Biochemist: The starting design is an antibody Fv against a gamma-glutamylcyclotransferase family protein from Betaproteobacteria.

The target is: MQHALFIYGTLMPGLRLEAEMHGARFVGAAQVPGRLVDVGRYPGLLHGEGQVTGEVYEVDDAHLARLDAVEDMVPGHRAASQYWREEVTVVGGPLHGQRVQTYVYNCPTEDCTPIGHGDYRRYIREVGRES

The Fv is: VH: EVQLVQSGAEVKKPGASVKVSCKASGYTFTELYMHWVRQAPGQGLEWIGYILPGVDVATYRRKFQGRVTMTADTSTSTVYMELSSLRSEDTAVYYCARLWIDDEIIYIDYWGQGTLVTVSS VL: DVQVTQSPSSLSASVGDRVTITCRSSQSPLQSDVKLVFSWYLHKPGKAPQLLIYENSIRASGVPDRFSGSGSGTDFTLTISSLQPEDFATYYCQQIAPGSWTFGQGTKVEIK

Modelled complex:
Amino acid sequence: MQHALFIYGTLMPGLRLEAEMHGARFVGAAQVPGRLVDVGRYPGLLHGEGQVTGEVYEVDDAHLARLDAVEDMVPGHRAASQYWREEVTVVGGPLHGQRVQTYVYNCPTEDCTPIGHGDYRRYIREVGRES
Amino acid sequence: EVQLVQSGAEVKKPGASVKVSCKASGYTFTELYMHWVRQAPGQGLEWIGYILPGVDVATYRRKFQGRVTMTADTSTSTVYMELSSLRSEDTAVYYCARLWIDDEIIYIDYWGQGTLVTVSS
Amino acid sequence: DVQVTQSPSSLSASVGDRVTITCRSSQSPLQSDVKLVFSWYLHKPGKAPQLLIYENSIRASGVPDRFSGSGSGTDFTLTISSLQPEDFATYYCQQIAPGSWTFGQGTKVEIK
Repeated sequence: MQHALFIYGTLMPGLRLEAEMHGARFVGAAQVPGRLVDVGRYPGLLHGEGQVTGEVYEVDDAHLARLDAVEDMVPGHRAASQYWREEVTVVGGPLHGQRVQTYVYNCPTEDCTPIGHGDYRRYIREVGRES
Repeated sequence: EVQLVQSGAEVKKPGASVKVSCKASGYTFTELYMHWVRQAPGQGLEWIGYILPGVDVATYRRKFQGRVTMTADTSTSTVYMELSSLRSEDTAVYYCARLWIDDEIIYIDYWGQGTLVTVSS
Repeated sequence: DVQVTQSPSSLSASVGDRVTITCRSSQSPLQSDVKLVFSWYLHKPGKAPQLLIYENSIRASGVPDRFSGSGSGTDFTLTISSLQPEDFATYYCQQIAPGSWTFGQGTKVEIK
């Protein structure tokens, strides 16, 4: 079974965990509703006002299960999960209205730096971070 | 019967590395997380992290990030925890422990016998 | 990381006494739609820890019914209704939290 997955952080091409997306089919660039924070070495997507910039890929069941482990998502157990995989709707562009899965950050954020423009690639260039 | 059998005691010098093994039997090794927990002398239990053997992916407590590596060998049903840049504070008994999980419940149910790691000059 | 404060750190009790041990999480459930999840363990020197309670209040298989867990919000309690000779041990709570499966510092229960 194929899943549409929206990624917005270190899994994207050119960033630290890009190898984990090897074999996934790129569908297109996209934005989803929400806000973005820097949680230390990687970003977190949160529900809220704003838009988060990222990319949609197709992955099969086995690949999704591996990505769940990489994102520390424990299926069925949100209390144990660093990210929670949820369905969201793409806004704008060619993929507008498409339902996609994404990883929503599920830990406290009071100590996290906001990424006000919602674009992690832009953010890491601005702060001079090696991805 | 579920069993977790750990490697024997280790004595190391500061700055060295140690690799502790945990051989699992009696269940489907690839489907359940394996936790690592330690107890330093006179101290409480301290969680280190866990690994999901089926995909060989681990999550570590922030304190240990960069010094700990967990791996799994599915052909021998064995997980490994390697701790590098050892200090005297790393002297502890190290336990592996199996996480039971299904759609409804989650808990650590079986523990290895423990492995004493001593770090001394 | 989530911090878990366990109290008391030690206590002296007699066989037959009611014993109560508490844990408090630094994580507020009101800032999350996720209910906090705790386990409780018994630990004797030279042995591996033994699970007593999981999912806040469910006794593990083979655990006597004198052990009970309760709590909600950030505060969780293990109760031993009538202490037995085999219950002299150190007890730990643990919160299930991502990247931070944090144990309380322990409660040593000693015979008076």

With each chain numbered sequentially, how does the Fv sit?

Structural biologist: All structures and outcomes here are computed, not measured. Heavy-chain Val55 and Val57 rest on a target helix bearing Arg66, Ala69 and Val70. Heavy-chain Tyr50 and Thr59 hydrogen-bond to target Asp72, and heavy-chain Tyr33 meets target Val74. CDR-H3 gathers around target His77, while the light chain covers target Arg78 through Gln82, plus Cys107.

Biochemist: Phenylalanine in place of heavy-chain Val57: keep or toss?

Structural biologist: Toss; predicted binding worsens. This CDR-H2 valine lies against target Ala69 and Val70, but phenylalanine keeps only Val70. Neighboring hydrogen bonds to target Arg66 and Asp72 also go, suggesting the ring is too bulky to sit beside the helix.

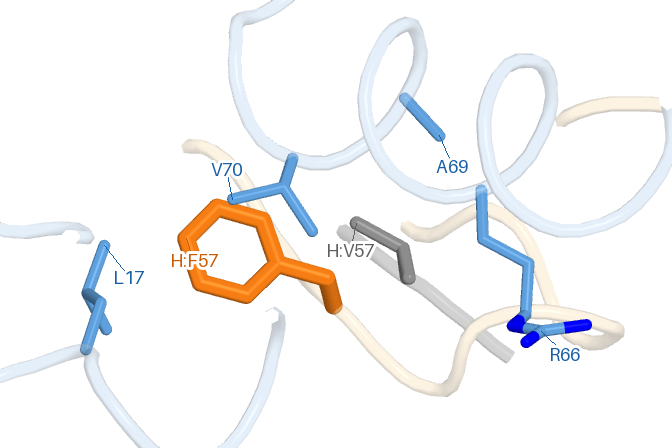
Phenylalanine (orange) in place of heavy-chain Val57 (gray), with target Leu17, Arg66, Ala69 and Val70 (blue). The close-ups each come from a single predicted structure, whose polar contacts are dashed; the text goes by what most predictions agree on, which may be fewer bonds.

Biochemist: Does tryptophan in place of heavy-chain Tyr33 lose or gain affinity?

Structural biologist: It loses predicted affinity. Either ring reaches target Val74 from CDR-H1. With tryptophan, however, heavy-chain Val55 trades its packing and hydrogen bond at target Arg66 for contact with Ala69, so the larger ring may displace CDR-H2.

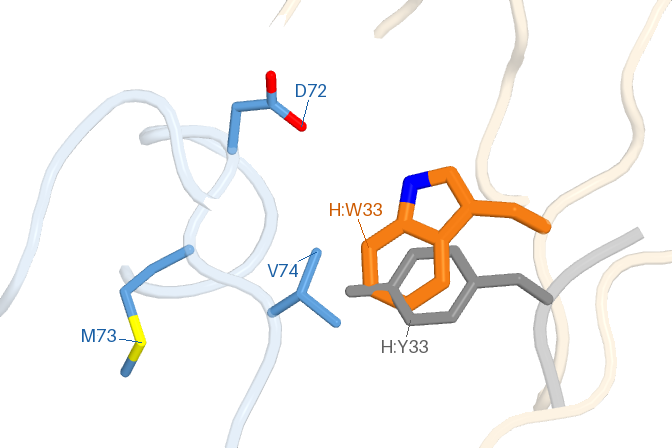
Tryptophan in place of heavy-chain Tyr33, with target Asp72, Met73 and Val74.

Biochemist: Is the mutant with tyrosine in place of heavy-chain Thr59 and tryptophan in place of light-chain Pro98 worse than the current lead?

Structural biologist: Yes, it is predicted to be far worse. The threonine hydrogen-bonds to target Asp72, and the CDR-L3 proline nestles against target Ala80, Ser81, Gln82 and Cys107. The mutant cannot be placed reliably. Crowding is plausible, but neither substitution can be blamed alone.

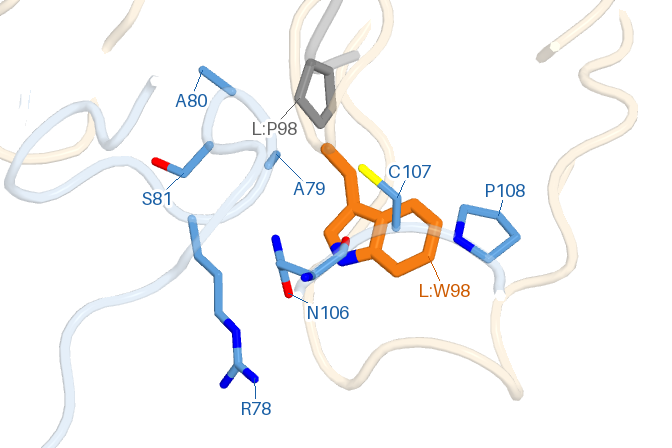
Tryptophan in place of light-chain Pro98, laid onto the earlier pose, with target Arg78 through Ser81 and Asn106 through Pro108.

Biochemist: Would glycine in place of heavy-chain Ile101, with asparagine in place of light-chain Asp33, be a step backward?

Structural biologist: Yes, modelled binding worsens greatly. The isoleucine's contact with target His77 disappears and the Fv sits differently; light-chain position 33 has no stable contact either way. Glycine might loosen CDR-H3, though the charge removed from CDR-L1 could also matter.

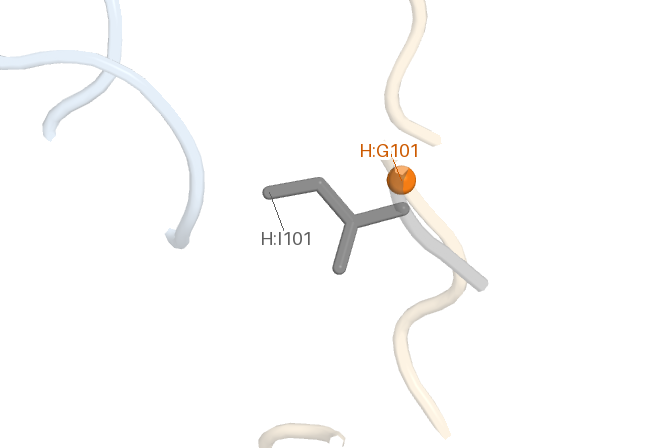
Glycine in place of heavy-chain Ile101, with the old binder laid onto the new pose.

Biochemist: Tyrosine in place of heavy-chain Leu52: keep or toss?

Structural biologist: Toss; computed binding weakens. Tyrosine presses against target Ala69, which leucine only grazes, but heavy-chain Val55 and Thr59 lose their hydrogen bonds to target Arg66 and Asp72. The added packing apparently fails to repay that loss.

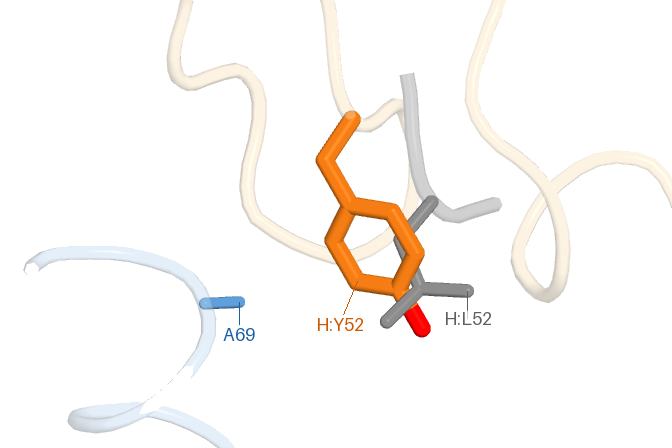
Tyrosine in place of heavy-chain Leu52, with target Ala69.

Biochemist: Does serine in place of light-chain Pro98 lose or gain affinity?

Structural biologist: It is predicted to lose affinity. Serine adds hydrogen bonds to target Asp72 and the backbones of Ala79 and Gln82, but gives up Cys107, while heavy-chain Thr59 loses its bond to target Asp72. New hydrogen bonds must pay for displaced water, and proline's rigid fit may be worth more.

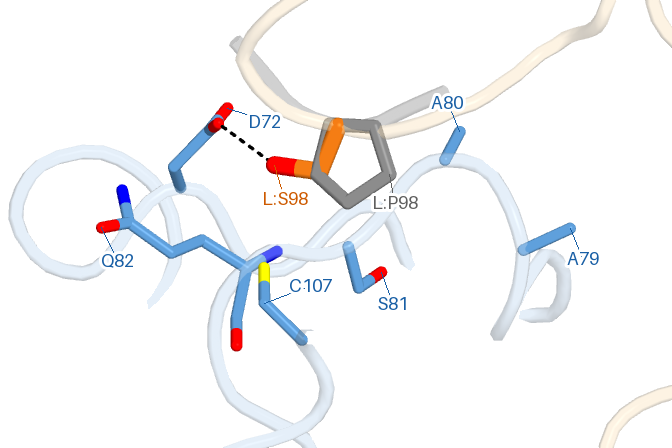
Serine in place of light-chain Pro98, with target Asp72, Ala79 through Gln82, and Cys107.

Biochemist: Is binding worse with threonine in place of heavy-chain Ile105 and glutamine in place of heavy-chain Ile106?

Structural biologist: Yes, far worse in the prediction. In the current lead, Ile106 leans on target His77, which Ile105 merely brushes. The mutant has no dependable placement. Losing nonpolar cover for the histidine could be responsible, but this pair doesn't separate the substitutions.

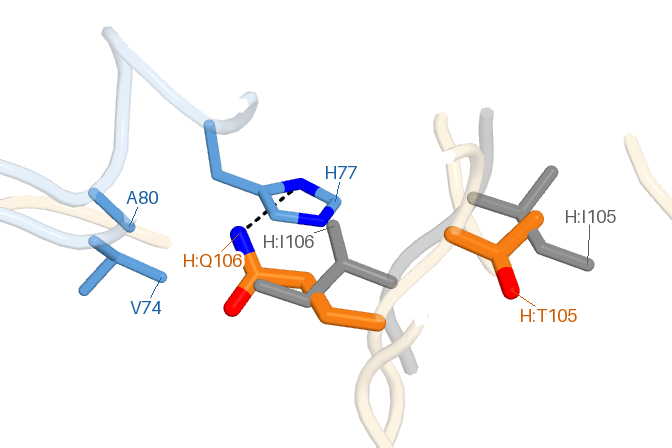
Threonine and glutamine in place of heavy-chain Ile105 and Ile106, with target Val74, His77 and Ala80.

Biochemist: Would tyrosine in place of light-chain Pro98 be a step backward?

Structural biologist: Yes, expected binding worsens. Tyrosine keeps target Cys107 and gains a backbone hydrogen bond with Ala79, but abandons Ala80, Ser81 and Gln82. Since small serine also falls short, proline's shape probably matters beyond its size.

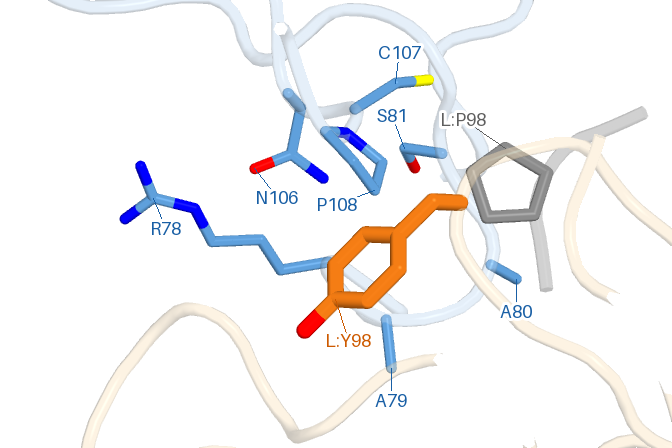
Tyrosine in place of light-chain Pro98, with target Arg78 through Ser81 and Asn106 through Pro108.

Biochemist: Asparagine in place of heavy-chain Ile106: keep or toss?

Structural biologist: Toss; predicted binding drops sharply. Isoleucine's packing against target His77 gives way to a complex too uncertain to interpret. One substitution is enough, suggesting that a short polar amide cannot replace this branched hydrocarbon.

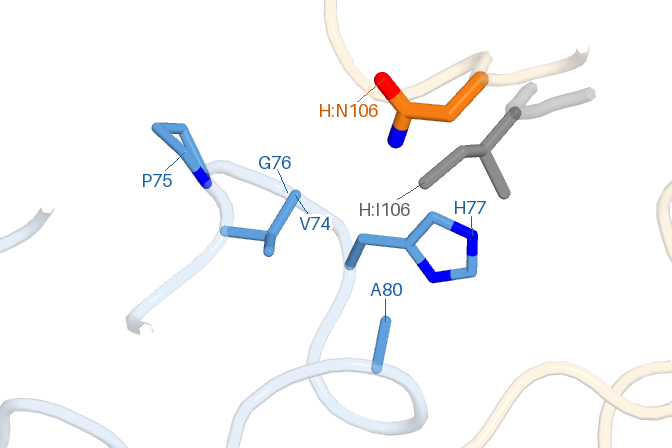
Asparagine in place of heavy-chain Ile106, with target Val74 through His77 and Ala80.

Biochemist: Does isoleucine in place of heavy-chain Val55, with histidine in place of heavy-chain Ile106, lose or gain affinity?

Structural biologist: It loses a great deal of predicted affinity. The original residues engage target Arg66 and His77 respectively, and no trustworthy arrangement emerges for the mutant. That fits a need for heavy-chain Ile106, although the other substitution may contribute.

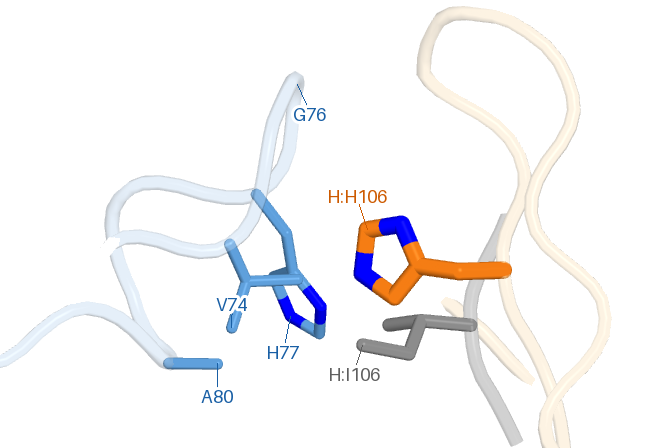
Histidine in place of heavy-chain Ile106, with target Val74, Gly76, His77 and Ala80.

Biochemist: Is the mutant with asparagine in place of heavy-chain Ile105 worse than the current lead?

Structural biologist: No, it is predicted to bind better and becomes the current lead. Both residues only skim target His77, and heavy-chain Ile101 loses its packing there, so contacts don't explain the gain. A polar side chain may suit this peripheral position.

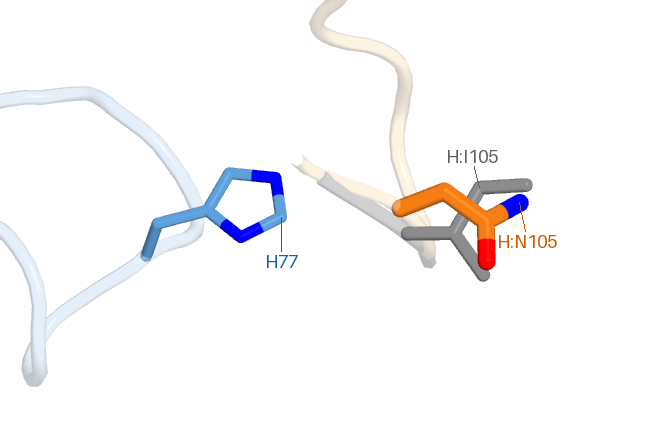
Asparagine in place of heavy-chain Ile105, with target His77.

Biochemist: Would proline in place of light-chain Leu36 be a step backward?

Structural biologist: No, a predicted step forward, and it joins heavy-chain Asn105 in the current lead. Neither leucine nor proline makes lasting contact with the target. Proline restricts the backbone and might steady CDR-L1, but that is an inference.

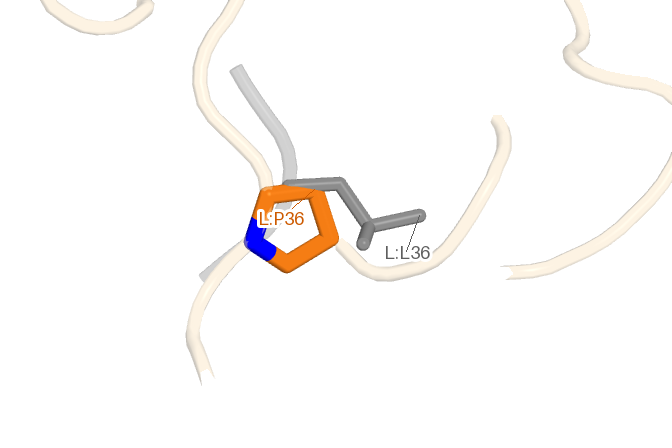
Proline in place of light-chain Leu36.

Biochemist: Asparagine in place of heavy-chain Glu104: keep or toss?

Structural biologist: Either; computed binding is about the same, so the current lead retains glutamate. Both residues scarcely reach target His77, suggesting that the negative charge contributes little here.

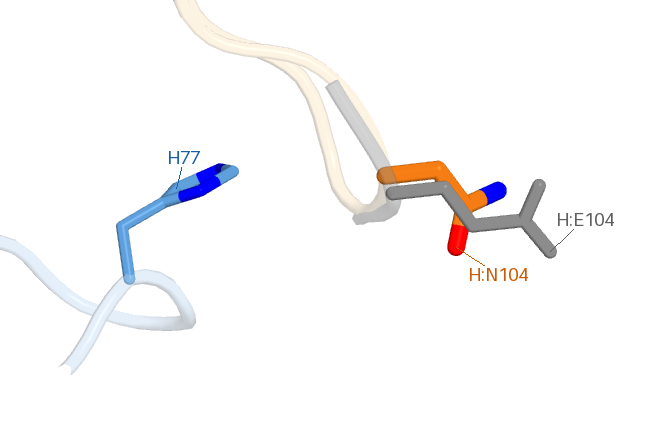
Asparagine in place of heavy-chain Glu104, with target His77.

Biochemist: Does serine in place of heavy-chain Val57, with tryptophan in place of light-chain Pro98, lose or gain affinity?

Structural biologist: It loses heavily in modelled affinity. Valine in the current lead covers target Arg66, Ala69 and Val70; serine just grazes the last two. Tryptophan leaves target Ala80 through Gln82 and lies along Asn106 through Pro108. Both patches change, so the blame cannot be divided.

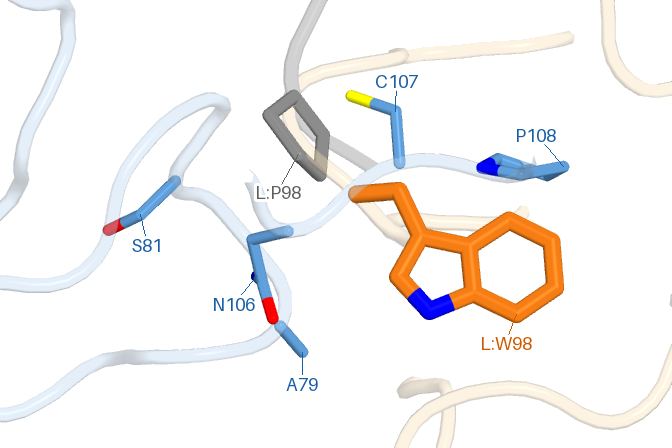
Tryptophan in place of light-chain Pro98, the old binder laid onto the new pose, with target Ala79, Ser81 and Asn106 through Pro108.

Biochemist: Is binding worse with tyrosine in place of heavy-chain Ile106?

Structural biologist: Yes, predicted binding is much worse. Tyrosine retains target His77 and adds Ala80, while heavy-chain Val57 loses target Arg66. Those contacts hardly explain so large a drop. Alongside asparagine's result, it suggests a need for isoleucine's shape as well as its nonpolar surface.

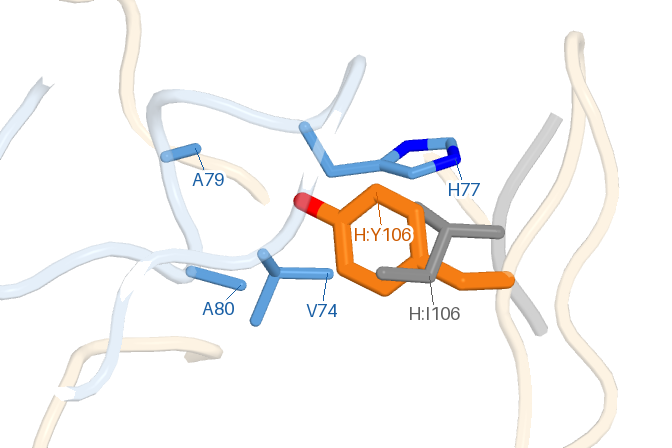
Tyrosine in place of heavy-chain Ile106, with target Val74, His77, Ala79 and Ala80.

Biochemist: Would isoleucine in place of light-chain Pro29 be a step backward?

Structural biologist: Yes, computed binding worsens. Proline has no consistent target contact, whereas isoleucine brushes target Cys107 and Pro108, and heavy-chain Ile101 picks up target Val74. These additions don't account for the decline; perhaps proline helps shape CDR-L1.

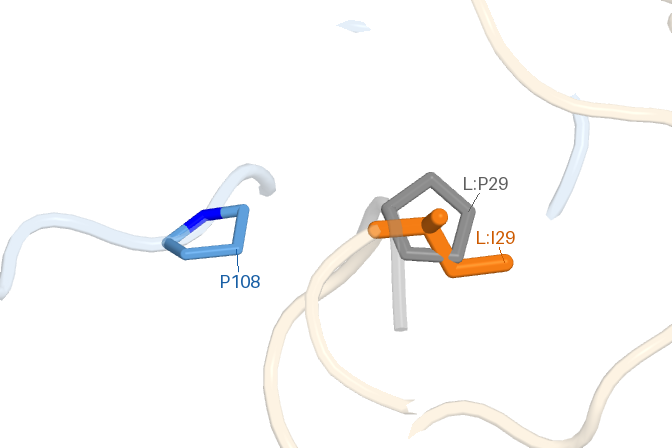
Isoleucine in place of light-chain Pro29, with target Pro108.

Biochemist: Tyrosine in place of heavy-chain Trp100, with glycine in place of light-chain Ser32: keep or toss?

Structural biologist: Keep both; predicted binding improves. Neither original residue holds the target, nor does tyrosine, and glycine only grazes target Arg78. Elsewhere, heavy-chain Ile101 regains target His77, while light-chain Ser28 meets target Pro108 and hydrogen-bonds to Glu110. The loops may settle better, though neither substitution earns the credit alone.

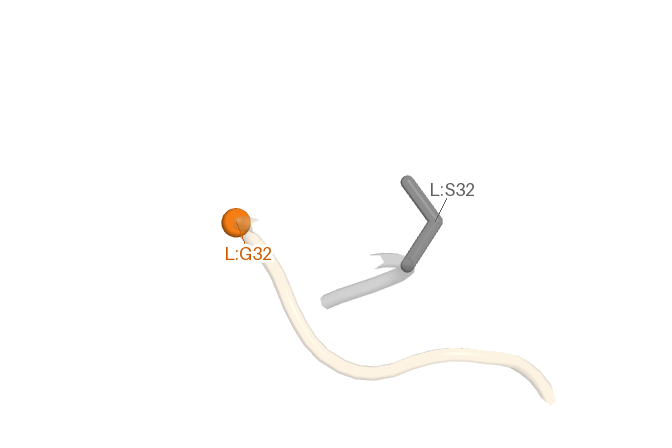
Glycine in place of light-chain Ser32, with the old binder laid onto the new pose.

Biochemist: Which design is best overall?

Structural biologist: The one carrying heavy-chain Tyr100 and Asn105 with light-chain Gly32 and Pro36. It is predicted to bind far better than the starting design, with a confidently modelled interface.

Its sequence is: VH: EVQLVQSGAEVKKPGASVKVSCKASGYTFTELYMHWVRQAPGQGLEWIGYILPGVDVATYRRKFQGRVTMTADTSTSTVYMELSSLRSEDTAVYYCARLYIDDENIYIDYWGQGTLVTVSS VL: DVQVTQSPSSLSASVGDRVTITCRSSQSPLQGDVKPVFSWYLHKPGKAPQLLIYENSIRASGVPDRFSGSGSGTDFTLTISSLQPEDFATYYCQQIAPGSWTFGQGTKVEIK

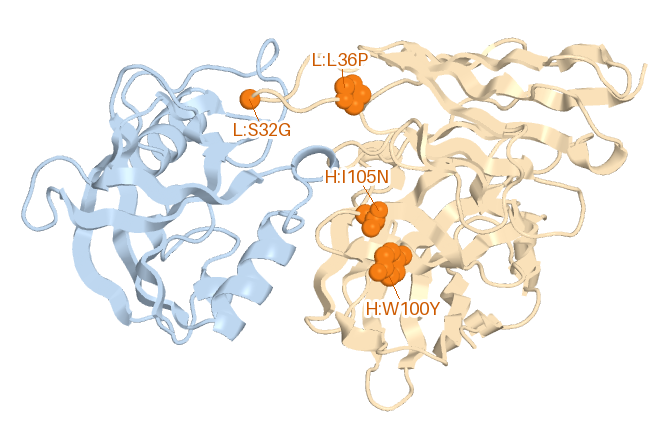
The whole final complex, with the target pale blue, the binder pale orange and side chains that differ from the start as orange spheres.

Biochemist: What does this target want from a binder?

Structural biologist: The predictions favor keeping the central contacts, most clearly branched, nonpolar heavy-chain Ile106 against target His77 and compact, rigid light-chain Pro98 against target Ala79 through Gln82 and Cys107. That histidine also receives packing from heavy-chain Ile101 and hydrogen bonds from the backbones of heavy-chain Asp102 and Asn105. Modestly sized heavy-chain Val55 and Val57 suit the target helix, the hydroxyls of heavy-chain Tyr50 and Thr59 suit target Asp72, and heavy-chain Tyr33 covers target Val74.

The favored design also engages CDR-L1 more broadly. Light-chain Leu30, Val34 and Val37 surround target Ala79, while polar light-chain Ser28 and Gln31 hydrogen-bond to the target loop spanning Asn106 to Glu110.

The predicted gains come from positions with little direct contact: asparagine at heavy-chain 105, proline at light-chain 36, and heavy-chain Tyr100 paired with light-chain Gly32. The predictions argue against larger aromatics at heavy-chain 33, 52 and 57, polar or aromatic replacements for heavy-chain Ile106, and giving up light-chain Pro29 or Pro98, even when the replacement offers new contacts.